Designing a minibinder against a bacterial DUF4920 domain-containing protein

A surface that mixes charges with hydrophobic patches poses a double problem: a binder must cover the nonpolar groups without leaving buried polar groups unpaired. This site on a bacterial DUF4920 domain-containing protein combines a glutamate-rich helix, strands bearing lysines and aromatic rings, and loops with exposed backbone. All structures and binding effects described here are computed, not measured.

Target sequence: MIKQILSLLILVSVTSFAQTEKLGKEITLSERTKISEITSNPEEFLGKTVLVEGEVLEVCPAAGCWMELKSDDGVGKIKIKVRDGDIVFPMAAKGKKAVVEGTVYKIELTKEEAIEYYKHLAEESGKDFDPSTVTGPVTIYQIKGLGAEIN

Starting binder, 67 residues with three helices: PAEELFEFLEREVREVLRRHGRRRRRNSPRFVREYLAAKERVRRRYGERGADLYENLYADSYRRYAQ

Co-folded model of the target and the binder:
Amino acid sequence: MIKQILSLLILVSVTSFAQTEKLGKEITLSERTKISEITSNPEEFLGKTVLVEGEVLEVCPAAGCWMELKSDDGVGKIKIKVRDGDIVFPMAAKGKKAVVEGTVYKIELTKEEAIEYYKHLAEESGKDFDPSTVTGPVTIYQIKGLGAEIN
Amino acid sequence: PAEELFEFLEREVREVLRRHGRRRRRNSPRFVREYLAAKERVRRRYGERGADLYENLYADSYRRYAQ
Repeated sequence: MIKQILSLLILVSVTSFAQTEKLGKEITLSERTKISEITSNPEEFLGKTVLVEGEVLEVCPAAGCWMELKSDDGVGKIKIKVRDGDIVFPMAAKGKKAVVEGTVYKIELTKEEAIEYYKHLAEESGKDFDPSTVTGPVTIYQIKGLGAEIN
Repeated sequence: PAEELFEFLEREVREVLRRHGRRRRRNSPRFVREYLAAKERVRRRYGERGADLYENLYADSYRRYAQ
């Protein structure tokens, strides 16, 4: 009796470490798409709803309206955008694993727009930018998040 | 032109930061409301694309403010 109760308390203590925060709509897809598959052939996924997973590299510090997931290839990343008020990603998500259901979309920049974009982005991060590295139009692929689980 | 778009985006970021000062490190309800209002002004003038670029470009500035 007492030994079984003590063993049960120990088991309960171990299981209390796992917590999942669920955000937005219920996840409906069961099969995951690798972020590297999307970043390698993004036009193939345009307009499709996918279920991705990755380590959270960064969360929007202003309003929690986006987060960035590390790709399975260890090099790439992809940004998850949400509609204002639908999901608020917590700052504490950084460094955790997230699973996100969302729709792949694009932002198209002319060459002139891309030069301005990267120039200002470099200024914001304190980095140098060489405009000659922009040789033409640039397309940015991102995911509009519908639901997420952060572990 | 591209310059007008990105100059407008930068102005909206700087106005929010000016009103809240550099010493605030938390996402206060007032700061969040003003950030979202600025994004709505961008969206109204330049659409969802403009609002999306606003978020991408100035995230680091807002992150430093919120620290």

Every substitution is in the binder. Each mutant is made from and compared with the reference, the best design so far.

1. The first mutant combines A to P at position 2 with F to N at position 31. Binder A2 rests against target E112 and E113, and binder F31 against target A62. The pair is expected to lower affinity and is dropped. Proline keeps alanine's contacts, but asparagine only grazes target A62, so lost hydrophobic packing may contribute.

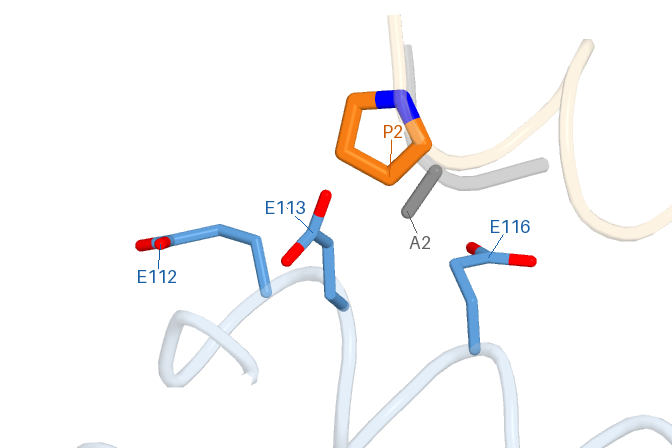
A to P at position 2 beside target E112, E113 and E116, with the old side chain gray, the new one orange and target residues blue. These views use one predicted model apiece and draw its polar contacts as dashes; the text goes by what most predictions agree on, which may be fewer bonds.

2. Next come E to H at position 3 and R to V at position 63. The glutamate lies near like-charged target E116, and the arginine forms a salt bridge with target E58. Predicted binding is on par with the reference, which stays. Histidine hardly reaches the target, while valine meets target W66. Reduced repulsion and new packing may offset the lost bridge.

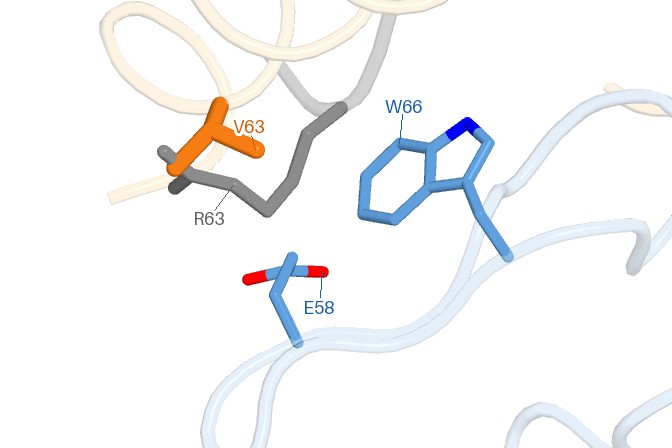
R to V at position 63 near target E58 and W66, with the old binder laid onto the new pose.

3. This mutant carries A to G at position 2 and R to I at position 49. The alanine touches target E112 and E113; the arginine bridges to target E113 and hydrogen-bonds to the target's E108 backbone. The binder is expected to bind less tightly, and the reference stands. Both new residues make only glancing contact, and isoleucine cannot replace arginine's polar bonds, a plausible cost.

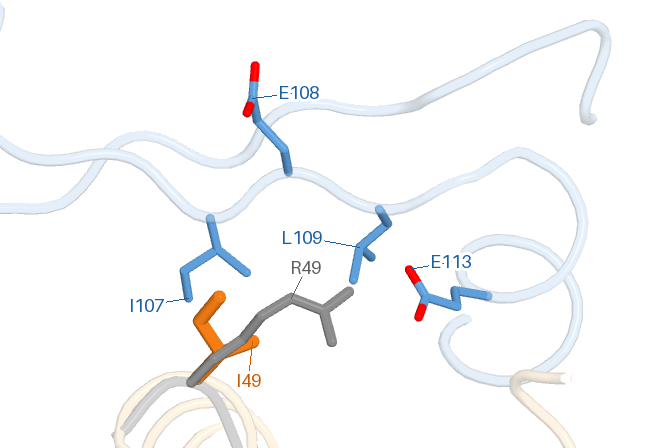
R to I at position 49 with target I107, E108, L109 and E113.

4. F to M at position 6 accompanies D to T at position 52. The phenylalanine lies along the target helix from E113 to H120; the aspartate bridges to target K81 and hydrogen-bonds to target Y105 and Q142. This binder is predicted to grip far worse and is discarded. Methionine reaches only target E116 and Y117, and threonine only target I107. The lost polar network and thinner packing could both contribute.

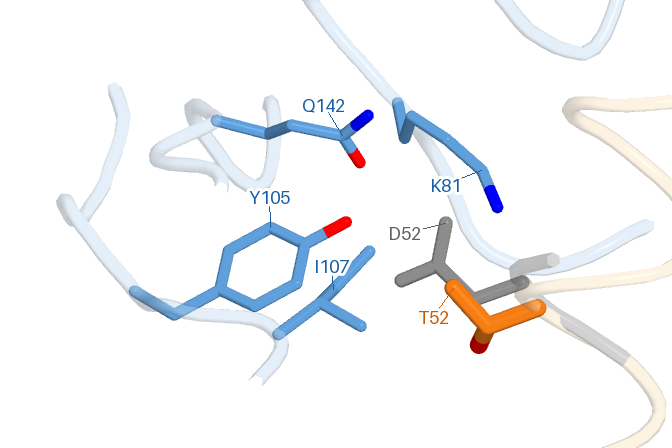
D to T at position 52 with target K81, Y105, I107 and Q142.

5. F to L at position 31 joins R to K at position 49. The phenylalanine touches target A62, and the arginine bonds to target E108 and E113. Predicted binding rises, and this mutant becomes the reference. Leucine retains the contact with target A62, while lysine preserves arginine's bonds and also leans on target I107. The smaller side chains may fit better while offering the same chemistry.

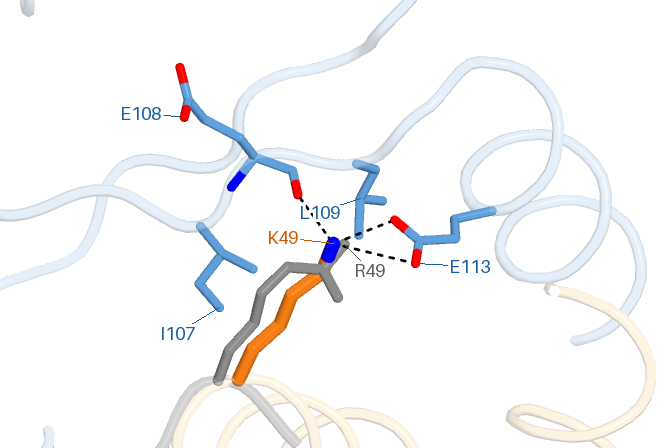
R to K at position 49 with target I107, E108, L109 and E113.

6. The substitutions are E to Q at position 10 and E to L at position 55. Binder E10 sits near target E123; binder E55 bridges to target K81, close to target D84. Computed binding goes down, so neither is kept. Glutamine hydrogen-bonds to target H120, E123 and E124, and leucine lies against target W66 and K81. Removing a charged partner from that lysine may outweigh these gains.

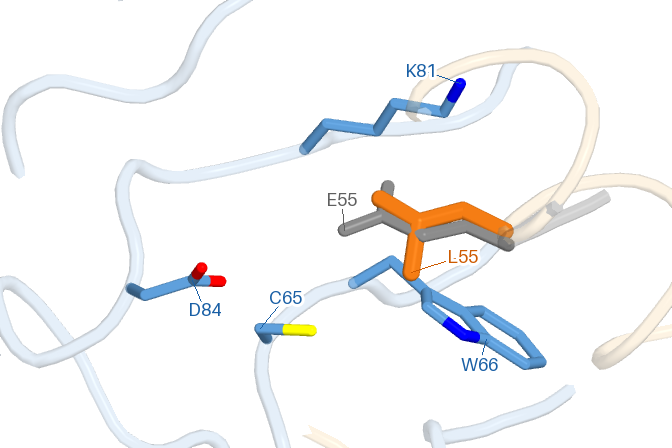
E to L at position 55 with target C65, W66, K81 and D84.

7. E to K at position 3 comes with V to L at position 32. The old residues touch target E116 and A63, respectively. The pair is expected to leave affinity intact, and the reference is unchanged. Each new side chain keeps the same partner, and lysine forms no salt bridge. Together with mutant 2, this suggests that charge at position 3 matters little.

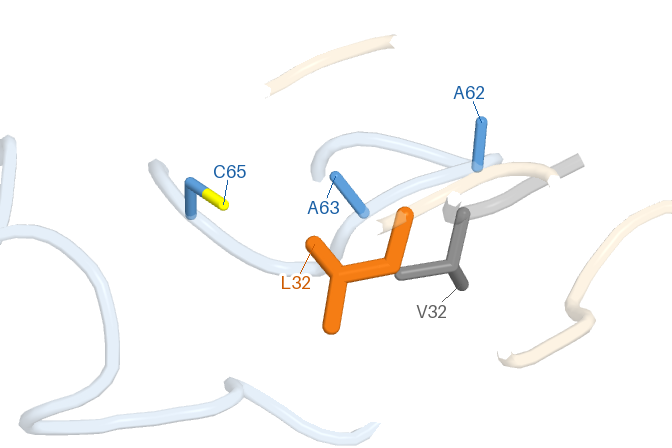
V to L at position 32 with target A62, A63 and C65.

8. This mutant has R to Y at position 43 and Y to F at position 58. The arginine bridges to target D84, and binder Y58 contacts target A62. Modelled affinity roughly matches the reference, which is retained. Binder Y43 finds no lasting contact, and the phenylalanine just brushes target P61. The lost bridge seems dispensable, perhaps because binder K39 also pairs with target D84.

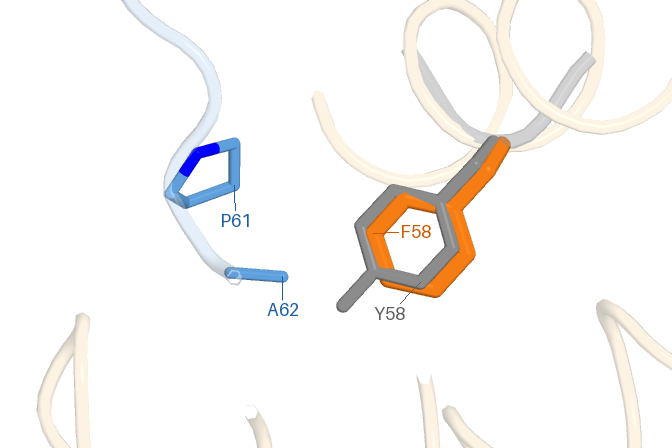
Y to F at position 58 with target P61 and A62.

9. K to R at position 39 is paired with Y to F at position 58. The lysine bridges to target D84, and the tyrosine touches target A62. The binder is expected to bind about as tightly, so the reference stays. Phenylalanine keeps tyrosine's contact, while arginine lies against like-charged target R83. Neither position 39 nor 43 now bridges to target D84, but a new bridge from binder D52 to target R83 may compensate.

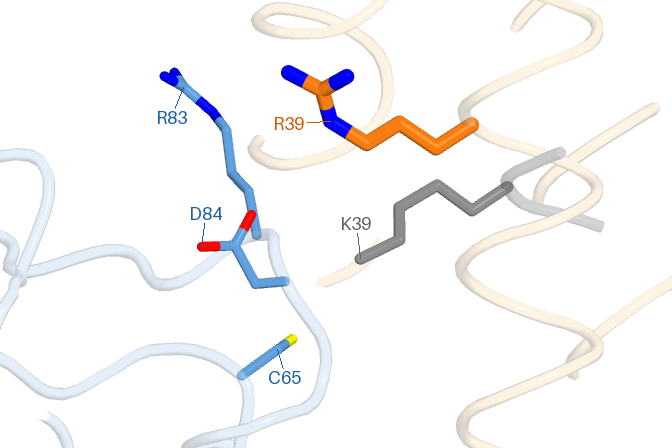
K to R at position 39 with target C65, R83 and D84.

10. N to Q at position 27 accompanies E to D at position 55. The asparagine, in a binder loop, skims target P61 and A62; the glutamate bridges to target K81 near target D84. This binder is predicted to grip better and becomes the reference. Binder Q27 hydrogen-bonds to the target backbone at C60, P61 and F89 and rests against target M91. Binder D55 keeps the bridge, adds packing and a backbone hydrogen bond to target W66, and no longer crowds target D84. Longer reach at one position and less repulsion at the other may both help.

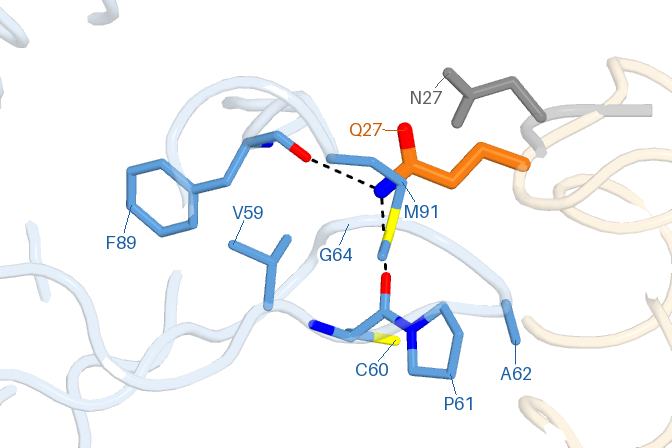
N to Q at position 27 with target C60, P61, A62, F89 and M91.

11. Next are V to A at position 32 and D to A at position 60. The valine touches target A63, and the aspartate lies against like-charged target E124. Predicted binding stays level, and neither is adopted. Binder A32 still reaches target A63, while binder A60 makes only faint contact. Relief of repulsion may balance the packing that binder L57 loses with target H120 and L121.

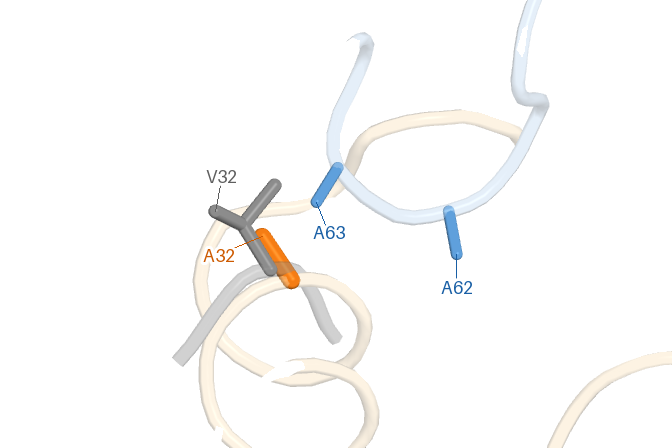
V to A at position 32 with target A62 and A63.

12. Q to I at position 27 joins K to R at position 39. The glutamine bonds to the target's loop backbone, and the lysine bridges to target D84. Computed binding goes down, leaving the reference in place. Isoleucine contacts target P61, A62, A63 and M91 without hydrogen bonds, and arginine again meets target R83. Since mutant 9 tolerates that arginine, losing glutamine is the likelier cause.

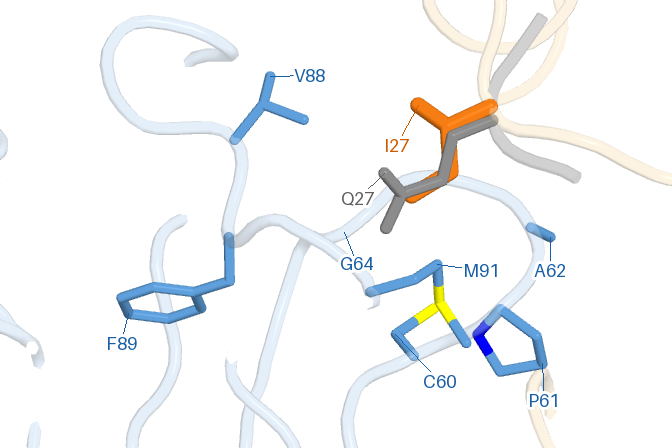
Q to I at position 27 with target C60, P61, A62, F89 and M91.

13. This mutant carries A to Q at position 2 and Y to F at position 62. The alanine touches target E112 and E113, and the tyrosine touches target A62. The pair is expected to lower affinity and is set aside. Glutamine adds contact with target E116, and phenylalanine shifts to target P61. These small changes do not explain the result.

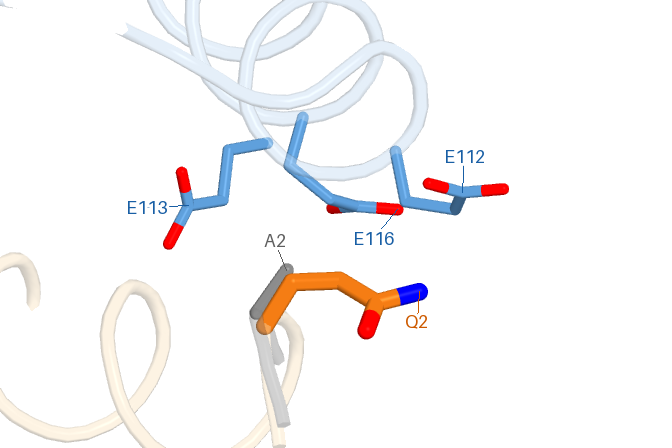
A to Q at position 2 with target E112, E113 and E116.

14. A to G at position 2 comes with F to A at position 6. The alanine meets target E112 and E113, and the ring spans target E113, E116, Y117 and H120. The prediction is a looser binder, so the reference holds. Glycine scarcely makes contact, and the new alanine reaches only target E116. Reduced coverage of the target helix is a likely reason.

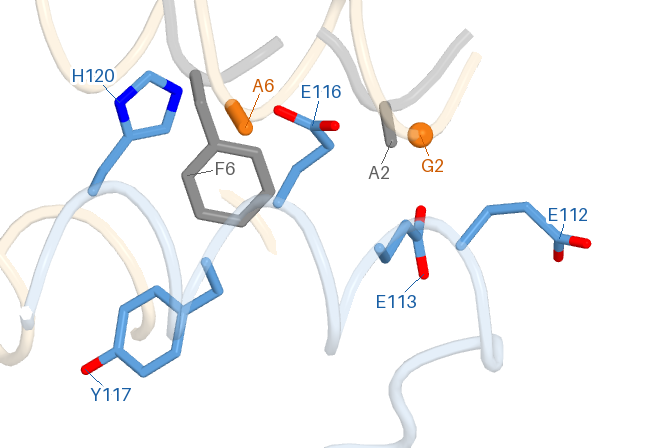
F to A at position 6 and A to G at position 2 with target E112, E113, E116, Y117 and H120.

15. The substitutions are L to F at position 53 and L to W at position 57. The first leucine contacts target L109 and Y117, the second target Y117, H120 and L121. The binder is expected to bind much less tightly and is discarded. The rings keep these partners except L121, and binder D55 loses its backbone bond to target W66. The contacts hardly account for so large an effect; extra bulk may disturb how the binder's third helix sits.

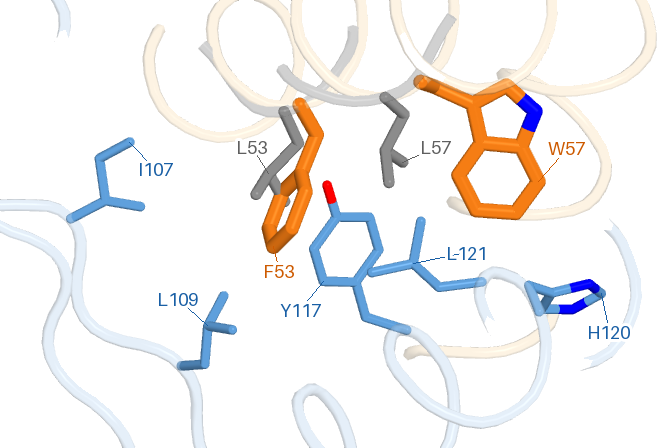
L to W at position 57 and L to F at position 53 with target I107, L109, Y117, H120 and L121.

16. A to S at position 2 accompanies A to G at position 51. The first alanine lies against target E112 and E113; the second only grazes target K81. This binder is predicted to grip worse and is not kept. Both positions retain their contacts, although binder F6, L53 and D55 lose some of theirs. Glycine may destabilize the third helix, but an effect of serine cannot be excluded.

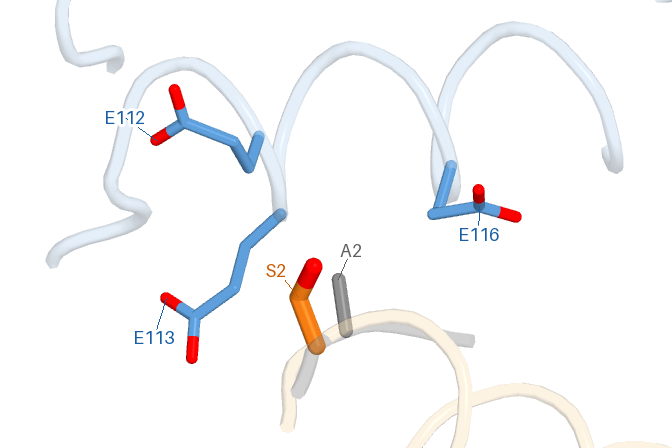
A to S at position 2 with target E112, E113 and E116.

17. Q to V at position 27 is paired with N to I at position 56. The glutamine hydrogen-bonds to the target's loop backbone, and the asparagine to target K81, Y117 and Q142. Predicted binding drops, and the reference stands. Valine merely rests against target P61 and A62, and isoleucine against target Y117. Nonpolar contact probably cannot repay the lost hydrogen bonds.

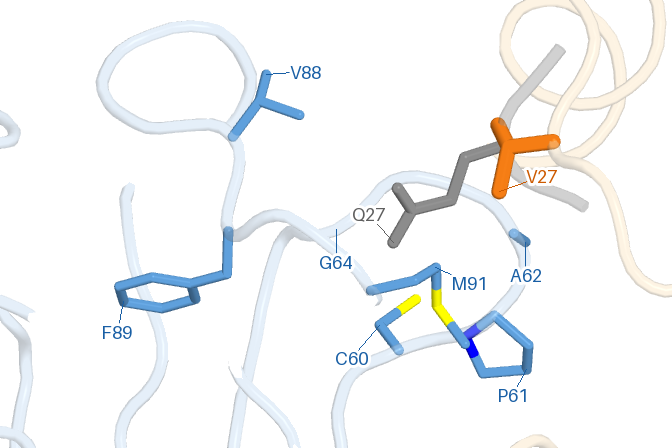
Q to V at position 27 with target C60, P61, A62, F89 and M91.

The best design overall is mutant 10, which has a confidently modelled interface and is predicted to bind better than the start. It carries N to Q at position 27, F to L at position 31, R to K at position 49 and E to D at position 55.

Final sequence: PAEELFEFLEREVREVLRRHGRRRRRQSPRLVREYLAAKERVRRRYGEKGADLYDNLYADSYRRYAQ

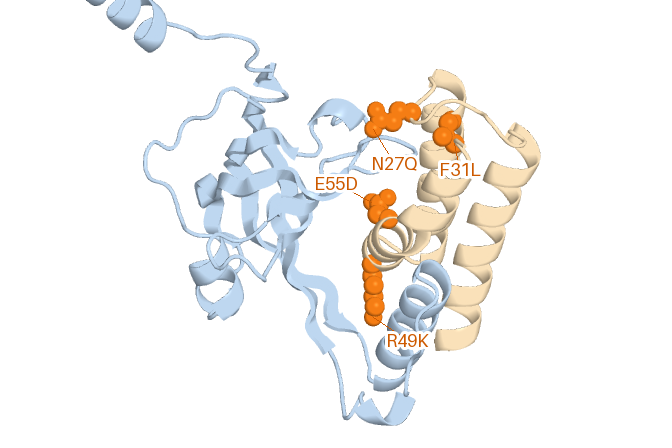
The final complex, with the target pale blue, the binder pale orange and side chains that differ from the start as orange spheres.

Because substitutions come in pairs, the preferences of single positions remain inferences. The predictions favor a polar center on the binder's third helix, with D52, D55 and N56 gathered around target K81, and a positive residue at position 49 to engage target E113 and the E108 backbone. Against the target helix, they favor phenylalanine at position 6, leucines at 53 and 57, and alanine at 2. Against the target loops, they favor glutamine at position 27 for backbone hydrogen bonds and a hydrophobic residue such as leucine at 31.

Binder positions 3, 32, 39, 43, 58, 60 and 63 appear tolerant of the substitutions tried. The predictions disfavor nonpolar replacements at 27, 49, 55 and 56, loss of the carboxylate at 52 or the ring at 6, glycine in the helices, and bulky aromatics at 53 and 57 together.